The binder covered a patch of a Streptomyces DUF488 family protein where loops run alongside short helical stretches. The surface was rich in arginine and lysine, with leucine and tryptophan side chains among them, and two binder helices lay against it.

Target sequence: MNVRVRRVYEPSEPDDGVRVLVDRLWPRGLAKDAARVDEWPKALTPSTELRRWFHADEGSYEEFAERYEAELAGPAAAEALDGVRGLVREGPVTLLTASKTPERSHAAVLAGLLREGKSESRGKGKGKEKGKG

Starting minibinder, 68 residues: GEDEEIEFQNEFFEAFSRVMHALFGMSEDDAMFIFEDIYTESSLEDLKALHKELKKIDAIVKKKEENQ

Here is the predicted structure of the unmutated complex.
């Protein structure tokens, strides 16, 4: 009953709830029916500028997360973020990404943001991650 | 709609990746990184035009590989 992050190429599970793809592009080679994606809010994905910055400079995950959260707080993401928050209030949500390391990806940053919005006091495991998505 | 978008993206990337590999030895992961910039920064009209020309190049590349 919380927000999870899974790799989009893994088989769907019944307890995934609403499955939300948070990549800019559709997962390569994956048919729509095979992916079982319920929502694809492209406005919640990192900007091209942020993607290239992180790729080029190998900045820390923490620096990436700060910049990505700032983008999510901006007007371009506002409607989509409100929509996903509504889904989270109604039941389980699984964020999907093609990233090979979903736990150190932009999806993990977004999941953390969404979990804080639920006002849950348990599971305060805020792991610091270093890595690239 | 969405089905059409997904099919278009998949076909486009397959051709793009094959061409970039044949011409430059580029890995599929590197091709995807570059492709995302092109795909997200271009209008649909421009993407359709680019895809059409890319398919011509792809056909040439496939023919050369078969004759190798």
């Amino acid at each position: 009953m919380n927000v999870r992050v899974r790799r989009v190429y893994e088989p769907s599970e019944p307890d995934d709830g609403v499955r939300v793809l948070v990549d800019r592009l559709w997962p390569r080679g994956l048919a729509k029916d095979a992916a079982r994606v319920d929502e694809w809010p492209k406005a919640l994905t990192p900007s091209t500028e942020l993607r290239r910055w992180f790729h080029a400079d190998e900045g820390s995950y923490e620096e990436f997360a700060e910049r990505y959260e700032a983008e999510l707080a901006g007007p371009a993401a506002a409607e989509a973020l409100d929509g996903v928050r509504g889904l989270v209030r109604e039941g389980p949500v699984t964020l999907l990404t093609a990233s090979k390391t979903p736990e150190r990806s932009h999806a993990a940053v977004l999941a953390g943001l969404l979990r804080e919005g639920k006002s849950e006091s348990r599971g305060k495991g805020k792991g610091k991650e270093k890595g690239k998505g | 709609g969405e089905d059409e978008e997904i099919e278009f993206q998949n076909e486009f990337f397959e051709a793009f990746s094959r061409v970039m590999h044949a011409l430059f030895g580029m890995s599929e992961d590197d091709a995807m990184f570059i492709f995302e910039d092109i795909y997200t920064e271009s209008s649909l009209e421009d993407l359709k035009a680019l895809h059409k020309e890319l398919k011509k190049i792809d056909a040439i590349v496939k023919k050369k590989e078969e004759n190798q």

All structures and effects on binding described here came from a prediction model, not from laboratory measurement. Each candidate was made from the running best, initially the starting design, and compared with it. Changes were always to the binder.

## Candidate 1: E5T/N10Y/F33Y

In the first helix, Glu5 touched the target's Trp40 and Lys42, and Asn10 hydrogen-bonded to its Gly29 backbone. In the second, Phe33 lay against target Arg51, Arg52 and His55. Predicted affinity fell. No reliable binding pose emerged, so the contacts could not explain why.

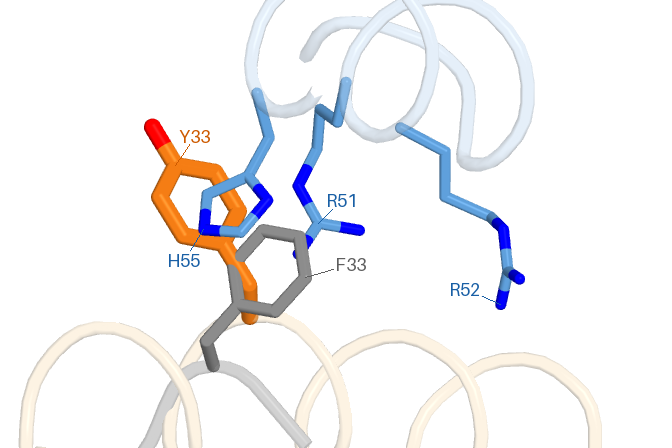
F33Y beside target Arg51, Arg52 and His55, with the old side chain gray, the new one orange and target residues blue. Throughout, dashed lines are the polar contacts of just the one model drawn; the discussion ignores those that don't recur across predictions.

## Candidate 2: D3T/E28K

Asp3 and Glu28 formed salt bridges with the target's Lys32 and Arg28, respectively. Predicted affinity fell sharply. The pose was uncertain, but removing two acids and adding a lysine probably suited this positive surface poorly.

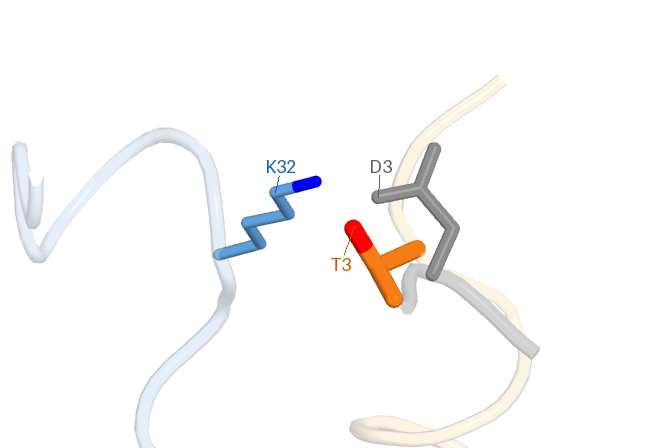
D3T near target Lys32, overlaid on the earlier pose.

## Candidate 3: M32A/E36Y

Met32 and Glu36, in the second helix, both touched target Leu25, and Glu36 also paired with target Arg51. Predicted affinity held about level, and the running best stayed. Ala32 now met target Arg28, while Tyr36 rested on target Arg24, Leu25 and Arg51, perhaps offsetting the lost salt bridge.

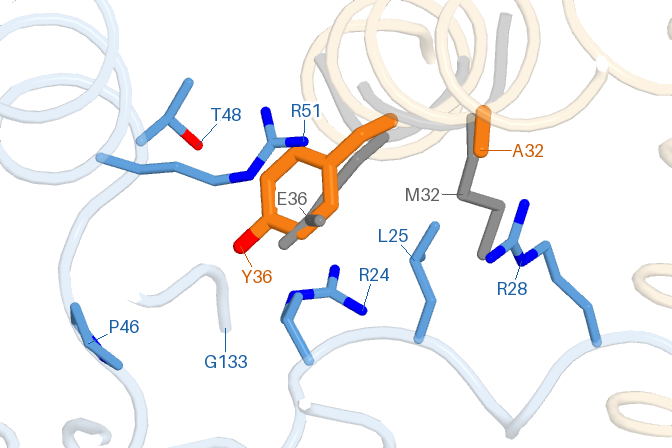
M32A/E36Y among target residues including Arg24, Leu25, Arg28 and Arg51.

## Candidate 4: E5M/D37K

Glu5 paired with the target's Lys42, and Asp37 with its Arg51 and Arg52. A fall in predicted affinity followed. The binder could not be placed reliably, although a lysine facing two arginines would plausibly be repelled.

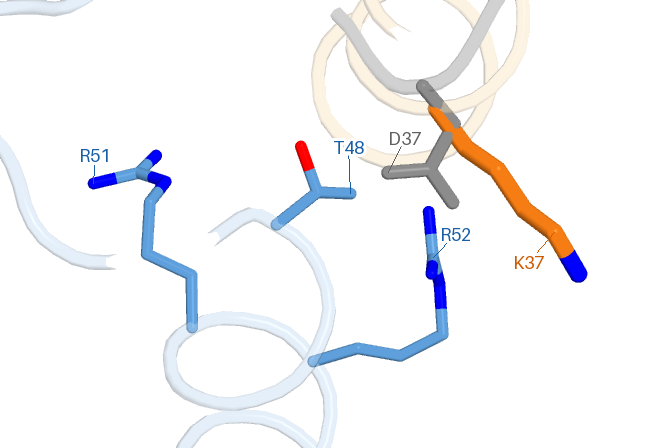
D37K with target Thr48, Arg51 and Arg52.

## Candidate 5: I6A/D37S/E41Y

Ile6 nestled among the target's Trp26, Lys32 and Trp40, Asp37 held its arginine pair, and Glu41 hydrogen-bonded to its Thr48. Predicted affinity fell steeply, with no dependable pose. Hydrophobic packing and charge pairing may have suffered together.

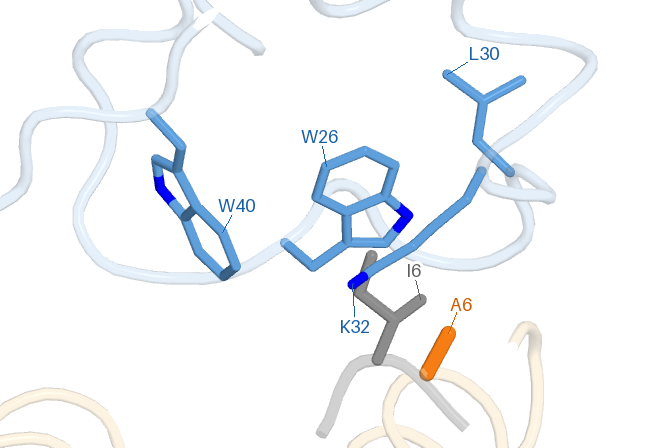
I6A amid target Trp26, Leu30, Lys32 and Trp40.

## Candidate 6: E2D/N10K/E41D

Glu2 contacted the target's Lys32 and Trp40, Asn10 its Gly29, and Glu41 its Thr48. The fall in predicted affinity was large. The pose remained unresolved, leaving shortened acids and added positive charge as possible causes.

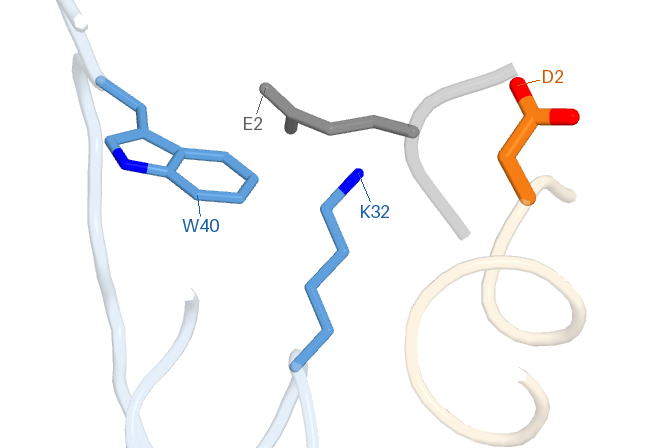
E2D near target Lys32 and Trp40, overlaid on the earlier pose.

## Candidate 7: E14D/S17D/E36Q

Glu14 and Ser17, in the first helix, had no lasting target contact, while Glu36 formed a salt bridge with target Arg51. Predicted affinity rose, making this the running best.

Both new aspartates paired with target Arg28, and Gln36 lay against target Arg24, Leu25 and Arg51. The binder's Asp29 lost its bridges to target Arg28 and Lys100. The new acids around Arg28 may have outweighed those losses, though no change was tested alone.

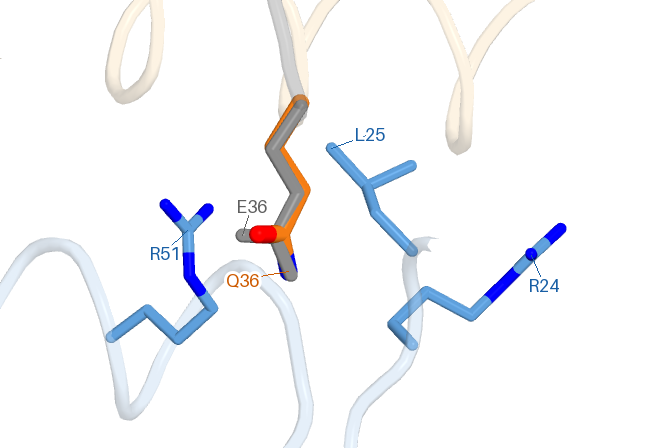
E36Q with target Arg24, Leu25 and Arg51.

## Candidate 8: Q9L/N10E

Gln9 touched target Leu25 and Trp26 and hydrogen-bonded to the latter's backbone; Asn10 now only grazed that loop. Predicted affinity fell heavily, and the pose was unreliable. Leucine's side chain cannot hydrogen-bond, and glutamate may have been a poor partner for backbone carbonyls.

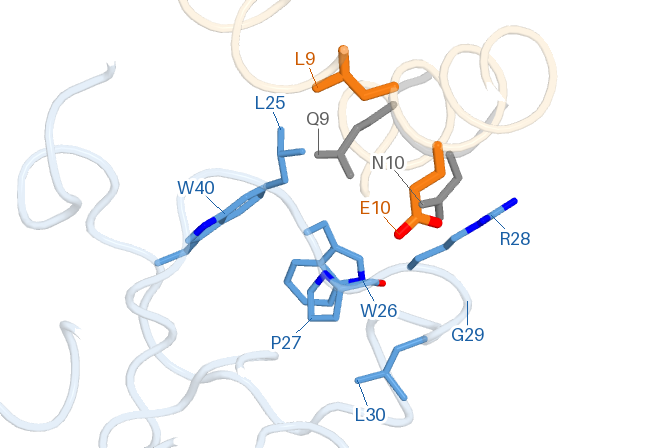
Q9L/N10E by the target's Leu25 to Leu30 loop and Trp40, overlaid on the earlier pose.

## Candidate 9: D30E/T40V

In the second helix, Asp30 had no stable partner, while Thr40 touched target Arg24 and hydrogen-bonded to target Thr48. Predicted affinity rose, and both changes were carried forward. Glu30 remained unengaged, Val40 kept only the Arg24 contact, and binder Asp29 regained target Lys100. The threonine hydroxyl seemed dispensable, but the contacts did not clearly explain the gain.

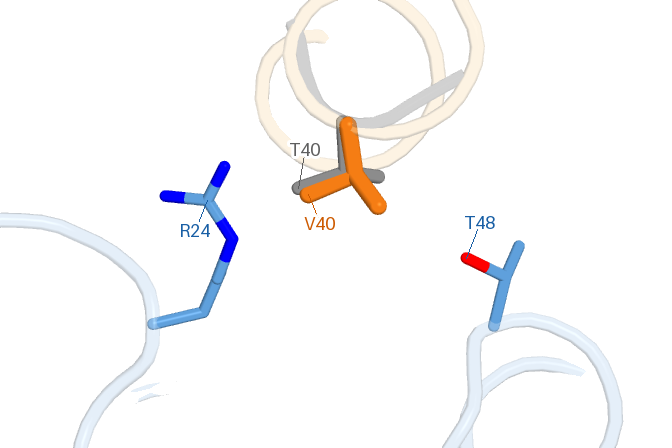
T40V beside target Arg24 and Thr48.

## Candidate 10: E5V/D14F/F35V

Glu5 engaged the target's Trp40 and Lys42, Asp14 its Arg28, and Phe35 its Leu25. Predicted affinity fell markedly. Val5 lost steady contact, Phe14 and Val35 merely brushed their partners, and binder Glu41 left target Thr48 for Arg52. Lost charge pairs and thinner packing probably both contributed.

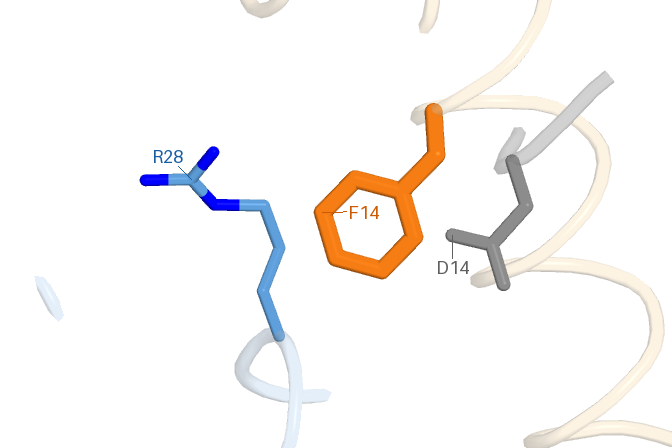
D14F next to target Arg28.

## Candidate 11: E5K/N10P

Glu5 paired with target Lys42, while Asn10 skimmed target Arg28 and Gly29. There was a steep fall in predicted affinity, without a trustworthy pose. Lysine may have repelled Lys42, and proline may have distorted the first helix.

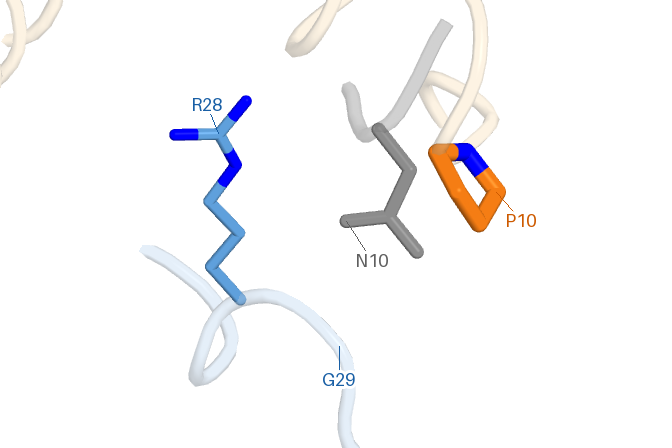
N10P near target Arg28 and Gly29, overlaid on the earlier pose.

## Candidate 12: E28Q/Q36A/Y39R

Glu28 paired with the target's Arg28, Gln36 touched its Arg24, Leu25 and Arg51, and Tyr39 covered its Leu25. Predicted affinity fell a long way. Gln28 disengaged, Ala36 no longer reached Arg51, and Arg39 kept Leu25 but approached target Lys42. Poorer charge matching was a likely cause.

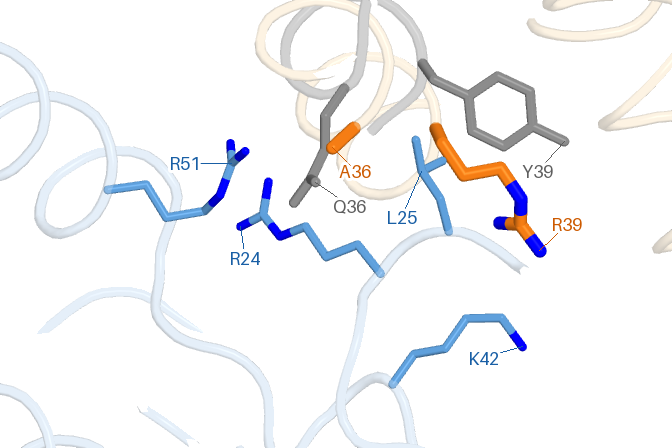
Q36A/Y39R with target Arg24, Leu25, Lys42 and Arg51.

## Candidate 13: E2Q/N10Q

Glu2 paired with target Lys32 and leaned on target Trp40, while Asn10 scarcely reached the target loop. Predicted affinity rose, and this became the running best.

Gln2 retained Trp40 and hydrogen-bonded to Lys32. Gln10 settled against target Trp26 and hydrogen-bonded to the backbone of target Pro27 and Leu30. Its extra methylene plausibly brought the amide within reach, although Gln2 may have shared the credit.

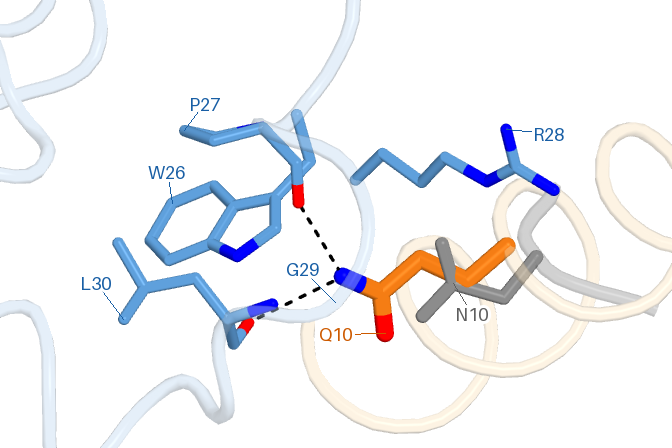
N10Q along the target loop from Trp26 to Leu30.

## Candidate 14: I6F/E41D

Ile6 sat among the target's Trp26, Lys32 and Trp40, and Glu41 bonded to its Thr48. Predicted affinity fell sharply. Asp41 preserved that bond, but Phe6 kept only Trp26, and binder Gln2 and Glu5 both lost Trp40. The ring was probably too bulky for this site.

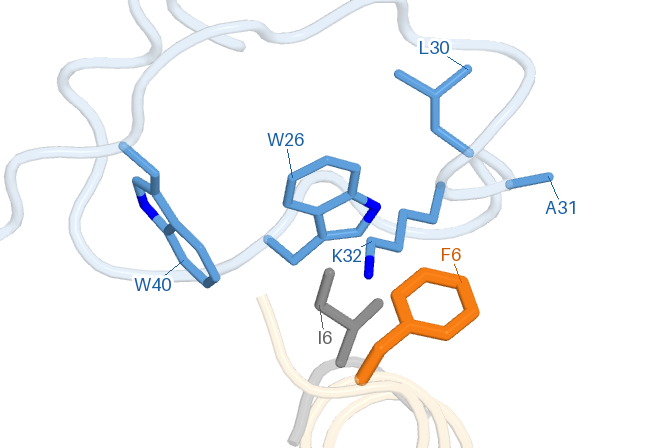
I6F among target Trp26, Leu30, Ala31, Lys32 and Trp40.

## Candidate 15: Q2F/Q36G

Gln2 contacted the target's Lys32 and Trp40, and Gln36 spanned its Arg24, Leu25 and Arg51. A large fall in predicted affinity resulted. Phe2 retained only Trp40, Gly36 hardly reached Leu25, and binder Asp14 lost its bridge to target Arg28. Besides removing packing, glycine may have loosened the helix.

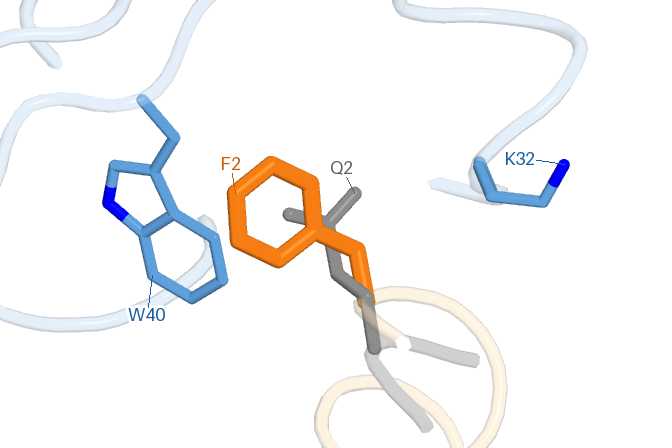
Q2F beside target Lys32 and Trp40.

## Candidate 16: E5W/I6F/F33E

Glu5 and Ile6 both leaned on target Trp40, while Phe33 lay on target Arg51, Arg52 and His55. Predicted affinity fell greatly. With no secure pose, crowding by two new rings and the loss of Phe33's packing were only tentative explanations.

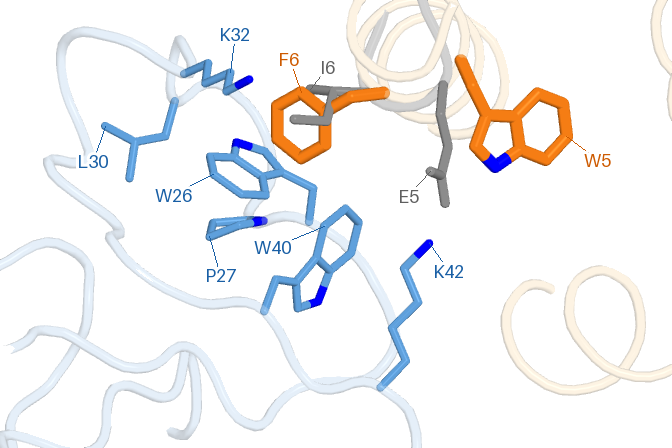
E5W/I6F near target Trp26, Lys32, Trp40 and Lys42, overlaid on the earlier pose.

## Candidate 17: Q10N/Q36Y

Gln10 bonded to the target's Pro27 and Leu30 backbone, and Gln36 touched its Arg24, Leu25 and Arg51. Here predicted affinity fell. Tyr36 kept the same partners, whereas Asn10 exchanged glutamine's contacts for a hydrogen bond to target Arg28, again suggesting that reach mattered at position 10.

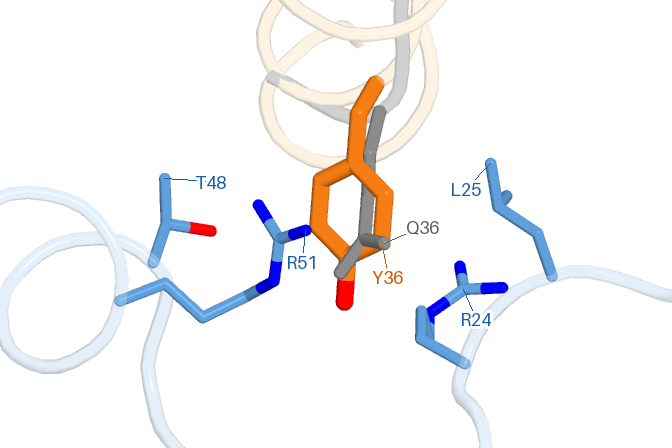
Q36Y with target Arg24, Leu25, Thr48 and Arg51.

## Candidate 18: F13Y/D37F

Phe13 rested on the target's Arg28, and Asp37 bridged its Arg51 and Arg52. Predicted affinity fell substantially. Tyr13 kept its contact, but Phe37 lay on target Thr48 and Arg52 without salt bridges, and binder Gln36 lost target Arg24 and Arg51. Removing the acid was probably the greater cost.

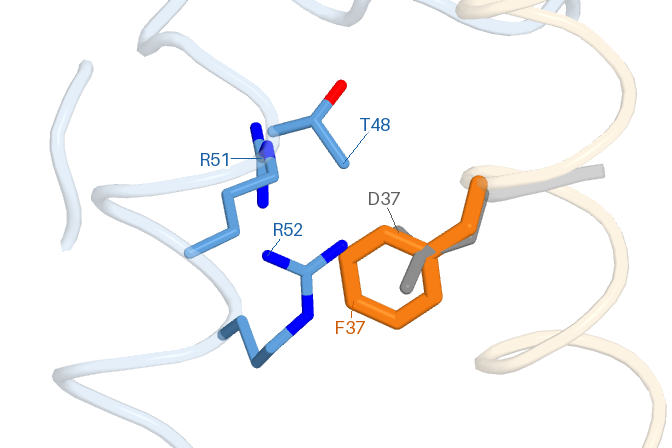
D37F beside target Thr48, Arg51 and Arg52.

## The final design and the target's preferences

Candidate 13 was the overall best. It carried E2Q/N10Q/E14D/S17D/D30E/E36Q/T40V, had a confidently modelled interface, and stood far above the start in predicted affinity.

Final sequence: GQDEEIEFQQEFFDAFDRVMHALFGMSEDEAMFIFQDIYVESSLEDLKALHKELKKIDAIVKKKEENQ

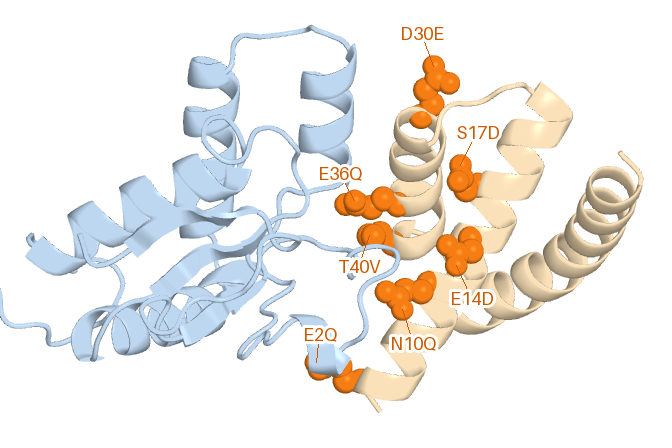
The final complex, with the target pale blue, the binder pale orange and side chains that differ from the start as orange spheres.

Because changes came in groups, preferences at single positions remained inferences. The predictions favored acids facing the target's positive residues: binder positions 14, 17 and 28 around Arg28, 37 against Arg51 and Arg52, 3 by Lys32, and 5 by Lys42. They also favored glutamines at 9 and 10, whose amides reached the target's loop backbone.

For packing, the preferred binder had isoleucine at 6 between the target's tryptophans, and aromatic rings at 13 and 33 on its arginines and at 35 and 39 on its Leu25. Neutral glutamine served at 2 and 36, and valine at 40. The predictions disfavored designs that added positive charge, put a bulky ring at 6, cut position 36 down to alanine or glycine, or placed proline in the first helix.